# Side-chain substitutions in a nanobody against tryptophan synthase alpha chain

This site on the tryptophan synthase alpha chain sets hydrophobic strands beside glycine-rich loops and charged side chains. A binder must fit the nonpolar surface while compensating the polar groups it strips of water.

Target: MNKNVSDVFKEKEKVNIGYIVAGYPGIDFTKEFLLNLDKTSIDILEIGIPYSDPLADGKLISNASFIASEAGITTDTVFELLTSVKDNITKPLVFLVYYNLVFAYGVDNFIENCVKSGIKGIIIPDLPYEEAHEISEKLKKNNIAFIPLVSVTSEKRISKIASLGDGFVYAIGSLGVTGTKQVNLERLKNFISEIKNASKLPVSLGFGIRTNEDVKNMRQYADGVIIGTSIVDLTSSGNVEFTVNEINKLFEV

Starting nanobody: QLQLVESGGGLVQAGGSLRLSCTASGRTFPMGWFRQGPGKEREFVARIGWLSGSTYYADSVKGRFTISRDNAKNTLYLQMNSLKSEDTAVYYCAAPYAGDDSIIKLAVSWGKGTRVTVSS

A model of the two together, with the target as the first chain:
């Protein structure tokens, strides 16, 4: 019904990737947003499953996952919601989910419900590649992309990490104000080039995006651009029309 | 580097008002207030969205506190009305680091805090 992740990159030279938290700011907002996804310039939508780990910090400004979890949104709620709208979705949906949530749910049951609900890819940020072989094989058998996550600290392991994965390489960096506070454009270019030398997968770059100019700049170096925190902030409005319009401004060429 | 400077704390009678300010330097903007009462853990008070302008409040302060932002001054405000003794705390301004990994993990910078004491 909806497209595979890799098919999007075959159809479009520069891919727009967005992120929402399921059930934030409310389950009705998430449902309405999904039904209007085709009105957005998002090509692939990442969906966070609410996570109630106390260390995954309701203290941060982007505490959407904690708020949704406190409102009673569970993994089963998310699967029910996605299943209810899947026939209206033409774009790939991708989970961004922590491994301990998948493990606690039951890996086989989780994958089965991903298939039933129309999920086409999964990003597991806390799962090192050394431990990913089994779940990667299970996802592959079910035609779900295991999307590899690569950072500047991956170095020698980029090829190994990418070889376990599918869809695209999720490249992350940092604009931190301490220790790693200066990511410059040349280092970014070198990092992307290293990934492209090590993998044939498309490369999508997550970068703290505040303006459309940031999007235009990042498109010069990557096959896709990932906007996360700014889109979650927009969803805080609880207004789907506003959110759709502002997303389209962020990705405007 | 990002620096967050809170001001406006002080001693106030119950039922009174105070306005806290937080000015940030650097690339990101302050968007949240937290507080730590005596012998308690730091807790969330209020936040305002950088793009949306949407506000969210802890239940304990809803209707009494108002968060606002002056973008020209890169300053975050917290108007605290109808103060109660339970509001006695050190109030911290928070700003996120600009993350390039979207939502995987955000680092948060804190100011030094400003003390608010509400007397009976």
């Amino acid at each position: 019904m909806n497209k595979n992740v890799s098919d999007v990159f075959k159809e479009k030279e520069k891919v727009n990737i967005g992120y929402i938290v399921a059930g934030y700011p409310g389950i009705d907002f998430t449902k309405e947003f999904l039904l209007n996804l085709d009105k957005t310039s998002i090509d692939i939508l990442e969906i966070g499953i609410p996570y109630s780990d106390p260390l995954a910090d309701g203290k941060l400004i982007s505490n959407a996952s904690f708020i949704a979890s406190e409102a009673g949104i569970t993994t089963d709620t998310v699967f029910e919601l996605l299943t209810s709208v899947k026939d209206n979705i033409t774009k790939p949906l991708v989970f961004l989910v922590y491994y301990n949530l998948v493990f606690a749910y039951g890996v086989d049951n989780f994958i089965e419900n991903c298939v039933k609900s129309g999920i086409k890819g999964i990003i597991i940020p806390d799962l090192p590649y050394e431990e990913a072989h089994e779940i990667s094989e299970k996802l592959k058998k079910n035609n779900i992309a295991f999307i590899p996550l690569v950072s500047v600290t991956s170095e020698k392991r980029i090829s190994k990490i990418a070889s376990l994965g599918d869809g695209f390489v999720y490249a992350i960096g940092s604009l931190g104000v301490t220790g790693t506070k200066q990511v410059n454009l040349e280092r970014l270019k070198n990092f992307i080039s290293e990934i492209k030398n090590a993998s044939k997968l498309p490369v999508s770059l997550g970068f703290g995006i505040r303006t459309n100019e940031d999007v235009k700049n990042m498109r010069q170096y990557a096959d896709g651009v990932i906007i996360g925190t700014s889109i979650v902030d927009l969803t805080s409005s609880g207004n789907v029309e506003f959110t759709v319009n502002e997303i389209n401004k962020l990705f405007e060429v | 580097q990002l620096q967050l400077v809170e001001s406006g704390g002080g001693l106030v009678q119950a039922g009174g008002s105070l306005r806290l300010s937080c000015t940030a330097s650097g690339r990101t903007f302050p968007m949240g207030w937290f507080r730590q009462g005596p012998g308690k853990e730091r807790e969330f008070v209020a936040r305002i969205g950088w793009l949306s302008g949407s506000t969210y409040y802890a239940d304990s302060v809803k209707g009494r506190f108002t968060i606002s932002r002056d973008n020209a001054k890169n300053t975050l405000y917290l108007q605290m009305n109808s103060l109660k003794s339970e509001d006695t705390a050190v109030y911290y301004c928070a700003a996120p680091y600009a993350g390039d990994d979207s939502i995987i993990k955000l680092a948060v910078s804190w100011g030094k805090g400003t003390r608010v004491t509400v007397s009976s």

All structures and binding outcomes here are computer predictions, not measurements. Numbering is sequential along each chain and follows no antibody scheme. Each variant is compared with the parent sequence, the best design so far.

## p.Ile103Gln

Binder Ile103 rests against target Tyr19, Leu96 and Thr229. Is the glutamine variant a gain or a loss for binding?

Prediction: Seemingly a large loss. No reliable pose emerges, probably because a polar amide suits these largely hydrophobic neighbours poorly.

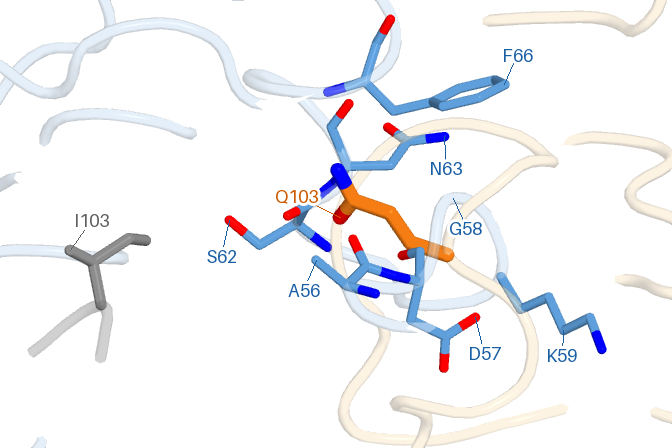
p.Ile103Gln overlaid on the parent's pose, with the old side chain gray, the new orange, and target residues including Asp57, Lys59 and Phe66 blue. Here and below, any dashes link polar atoms that lie close in one sampled model; the text goes by what most predictions agree on, which may be fewer bonds.

## p.Asp101Trp

Binder Asp101 lies against target Ile172. What happens to binding with tryptophan here?

Prediction: Computed binding decreases sharply, and the nanobody's placement becomes uncertain. The indole may be too bulky.

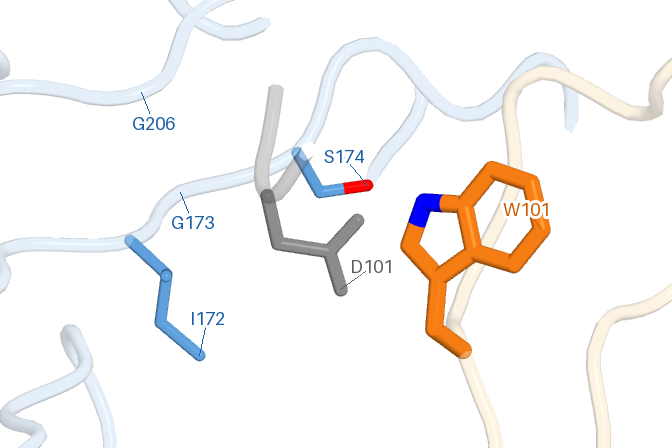
p.Asp101Trp overlaid on the parent's pose, with target Ile172, Gly173 and Ser174.

## p.Trp50Ser and p.Asp101Tyr

Binder Trp50 contacts target Arg210 and hydrogen-bonds through its backbone to Asp233, while binder Asp101 meets target Ile172. With serine and tyrosine respectively, is binding tightened or loosened?

Prediction: Greatly loosened, by the look of the model, which finds no dependable pose. Either losing one ring or adding the other could be responsible.

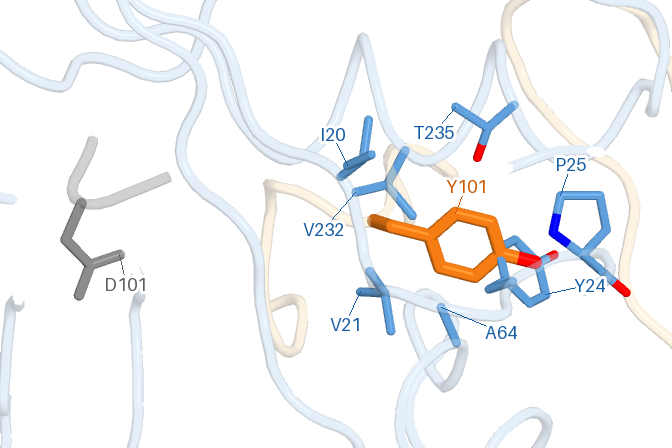
p.Asp101Tyr overlaid on the parent's pose, with target residues including Tyr24, Ala64 and Val232.

## p.Ala107Asp

Binder Ala107 has no consistent target contact. Is aspartate tolerated without loss of affinity?

Prediction: Yes, and predicted affinity even improves. Asp107 grazes target Lys59, while binder Trp50 gains packing against target Thr229 and Asp233. Charge attraction may help, though so slight a contact hardly explains the gain. This variant becomes the parent sequence.

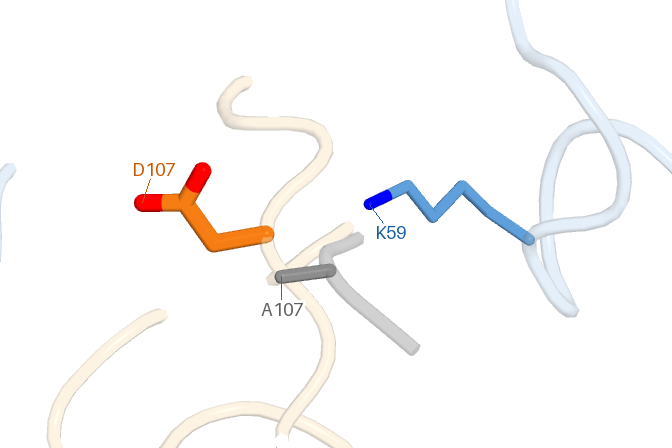
p.Ala107Asp with target Lys59.

## p.Trp50Tyr and p.Tyr56Ser

Binder Trp50 now contacts target Arg210, Thr229, Ser230 and Asp233, hydrogen-bonding to the last two. Binder Tyr56 touches target Ile67 and hydrogen-bonds to Tyr24. Does this double variant bind better than the parent sequence?

Prediction: No, it is modelled as a far poorer binder, without a trustworthy pose. Both substitutions shrink interface side chains, probably sacrificing packing, but their effects cannot be separated.

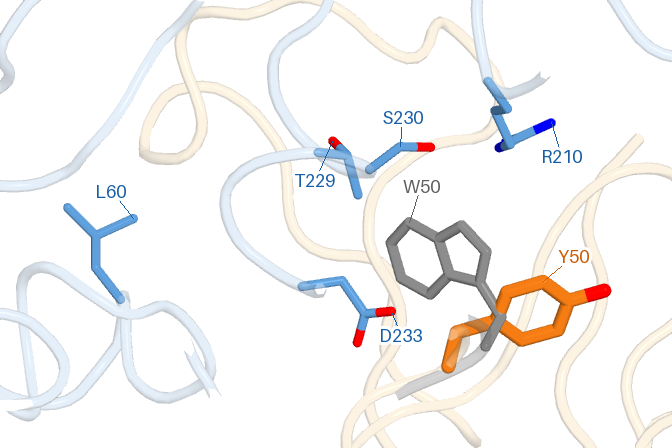
p.Trp50Tyr with target Leu60, Arg210, Ser230 and Asp233.

## p.Lys105Thr

Binder Lys105 has no stable partner on the target. Should we expect threonine to boost binding?

Prediction: No, expect essentially no change. Thr105 brushes target Ile172. Binder Asp101 gains a contact while binder Trp50 and Ser54 lose some, perhaps cancelling any benefit. The parent sequence stays.

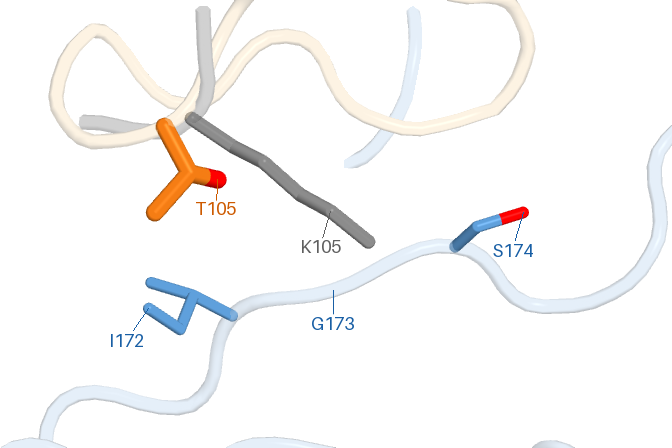
p.Lys105Thr with target Ile172, Gly173 and Ser174.

## p.Ser102Asp

Binder Ser102 only skims target Thr229. In your view, is aspartate a gain or a loss?

Prediction: A computed gain. The pose shifts, and Asp102 forms a salt bridge with target Arg210 and hydrogen bonds to the target backbone at Gly206, Gly228 and Thr229. A positive charge beside backbone amides likely suits a carboxylate. The substitution is carried forward.

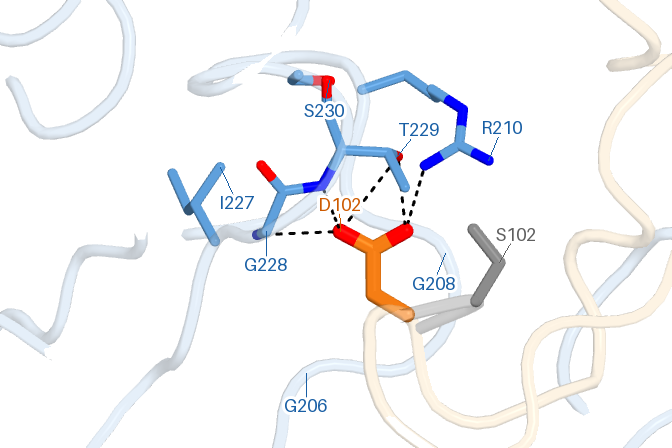
p.Ser102Asp with target Gly206, Arg210, Gly228 and Thr229.

## p.Leu51Tyr

Binder Leu51 nestles against target Ser230 and Leu234, its backbone hydrogen-bonded to Asp233. What happens to binding if tyrosine is introduced?

Prediction: Modelled binding falls steeply, with no convincing pose. The longer, rigid side chain may not fit against this target helix.

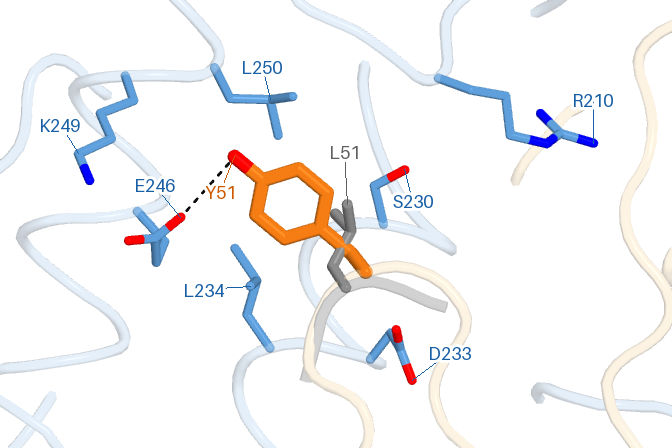
p.Leu51Tyr with target Ser230, Asp233, Leu234 and Leu250.

## p.Ala98Ser and p.Lys105Thr

Binder Ala98 lightly touches target Lys181, Val183, Phe207 and Gly208, and binder Lys105 now grazes target Ile172 and Gly173. Do serine and threonine together tighten or loosen binding?

Prediction: Binding looks greatly tightened in the model. Ser98 hydrogen-bonds to the target backbone at Lys181, and Thr105 at Gly173. Binder Pro96 also gains contact with target Arg210. Small hydroxyl side chains plausibly suit these loops. Threonine alone is neutral in an earlier parent, but the pose has since shifted, so neither substitution earns sole credit. Both enter the parent sequence.

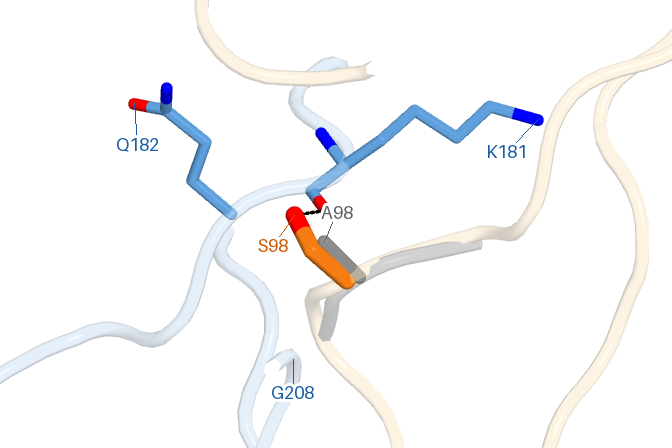
p.Ala98Ser with target Lys181, Gln182 and Gly208.

## p.Trp50Ser and p.Tyr97Ser

Binder Trp50 sits among target Leu60, Arg210, Thr229, Ser230 and Asp233, while binder Tyr97 leans on target Lys181. Are two serines tolerated without loss of affinity?

Prediction: No, much predicted affinity is lost, and no clear pose remains. Removing aromatic surface is the likely cause, though neither position is tested alone.

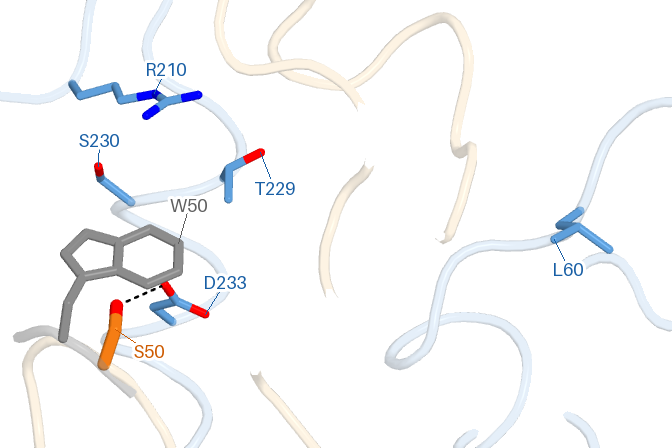
p.Trp50Ser with target Leu60, Arg210, Thr229 and Asp233.

## p.Gly49Pro

Binder Gly49 makes marginal contact with target Asp233. Is the proline version a better binder than the parent sequence?

Prediction: No, it is expected to be far poorer and cannot be placed reliably. Proline may distort the backbone that positions binder Trp50 and Leu51.

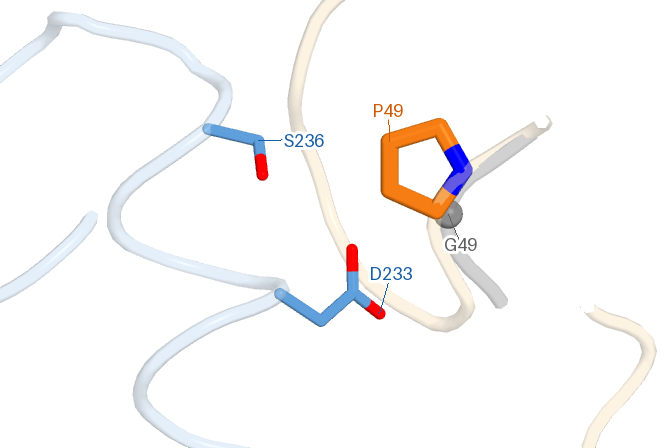
p.Gly49Pro overlaid on the parent's pose, with target Asp233 and Ser236.

## p.Asp101Ser

Binder Asp101 now contacts target Ile172 and Phe207 and hydrogen-bonds to the Gly173 backbone. Should we expect serine to boost binding?

Prediction: No, expect a decline. Ser101 keeps the bonds to target Gly173 but loses Phe207, and binder Pro96 and Ser98 lose interactions with target Arg210 and Lys181. Aspartate may hold the whole loop in place better.

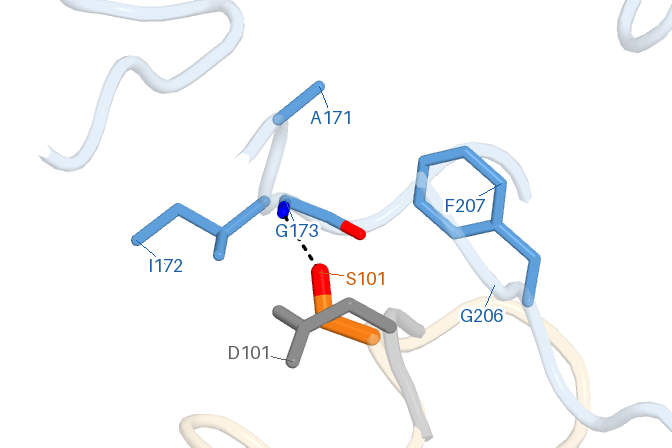
p.Asp101Ser with target Ile172, Gly173 and Phe207.

## p.Asp101Ser and p.Ile104Phe

Binder Asp101 retains those contacts in the parent sequence, and binder Ile104 fits against target Leu96, Pro125, Tyr170 and Ile172. Is this pair of substitutions a gain or a loss?

Prediction: Seemingly a large loss. Phe104 additionally reaches target Ile123 and Leu149, but binder Asp102 loses its salt bridge and binder Thr105 its hydrogen bond. Since serine alone costs less, phenylalanine probably adds harm, perhaps by displacing the loop.

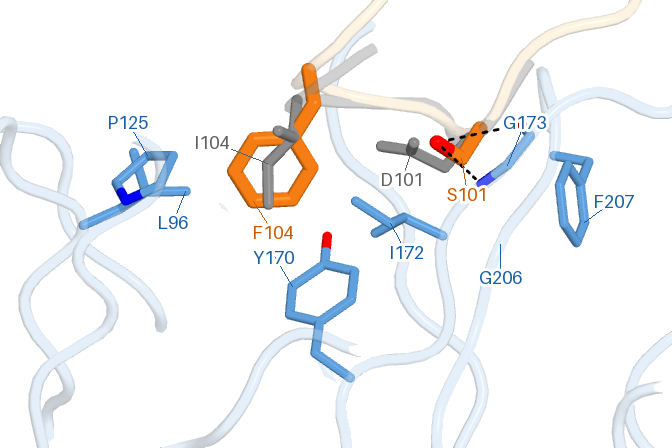
p.Ile104Phe and p.Asp101Ser with target Leu96, Tyr170, Ile172 and Phe207.

## p.Ile103Asp and p.Ile104Asp

Binder Ile103 now meets target Tyr19, Ile61 and Gly228, while binder Ile104 occupies the hydrophobic patch around target Leu96. What happens to binding with two aspartates?

Prediction: Computed binding decreases greatly. The pose shifts: Asp103 hydrogen-bonds to target Tyr19, and Asp104 leaves the patch for target Asn63, Ala64 and Ser65. Burying adjacent charges is probably too costly.

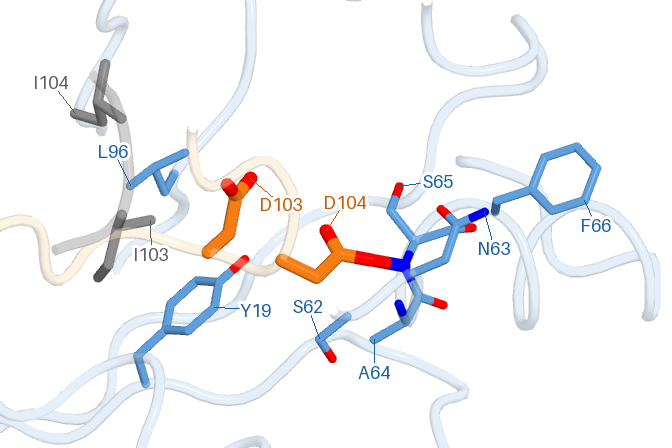
p.Ile103Asp and p.Ile104Asp, with the parent overlaid on the new pose, near target Tyr19, Asn63, Ser65 and Leu96.

## What the target wants

The best design combines p.Ala98Ser, p.Ser102Asp, p.Lys105Thr and p.Ala107Asp, and is predicted to bind far better than the start.

Final nanobody: QLQLVESGGGLVQAGGSLRLSCTASGRTFPMGWFRQGPGKEREFVARIGWLSGSTYYADSVKGRFTISRDNAKNTLYLQMNSLKSEDTAVYYCAAPYSGDDDIITLDVSWGKGTRVTVSS

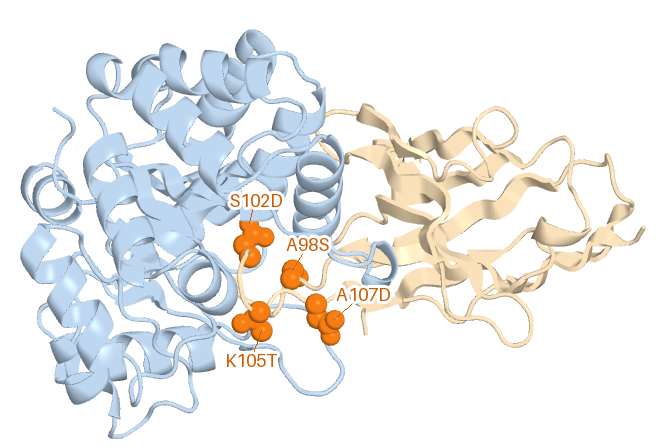
The final complex, with the target pale blue, the binder pale orange and side chains differing from the start as orange spheres.

The predictions favor a binder loop that pairs hydrophobic anchors with short polar side chains. Binder Ile103 and Ile104 cover the target's nonpolar strands, Asp102 engages target Arg210 and nearby backbone, and binder Ser98, Asp101 and Thr105 hydrogen-bond to the backbone of a target loop. Aspartate is also favored at binder position 107, for less clear reasons. Binder Trp50 and Leu51 supply a second contact patch, on the helix bearing target Asp233.

The predictions disfavor polar replacements for the binder's paired isoleucines, aromatic rings at 51, 101 or 104, serine at 101 and proline at 49. Every variant replacing Trp50 also fares badly, though each carries a second substitution.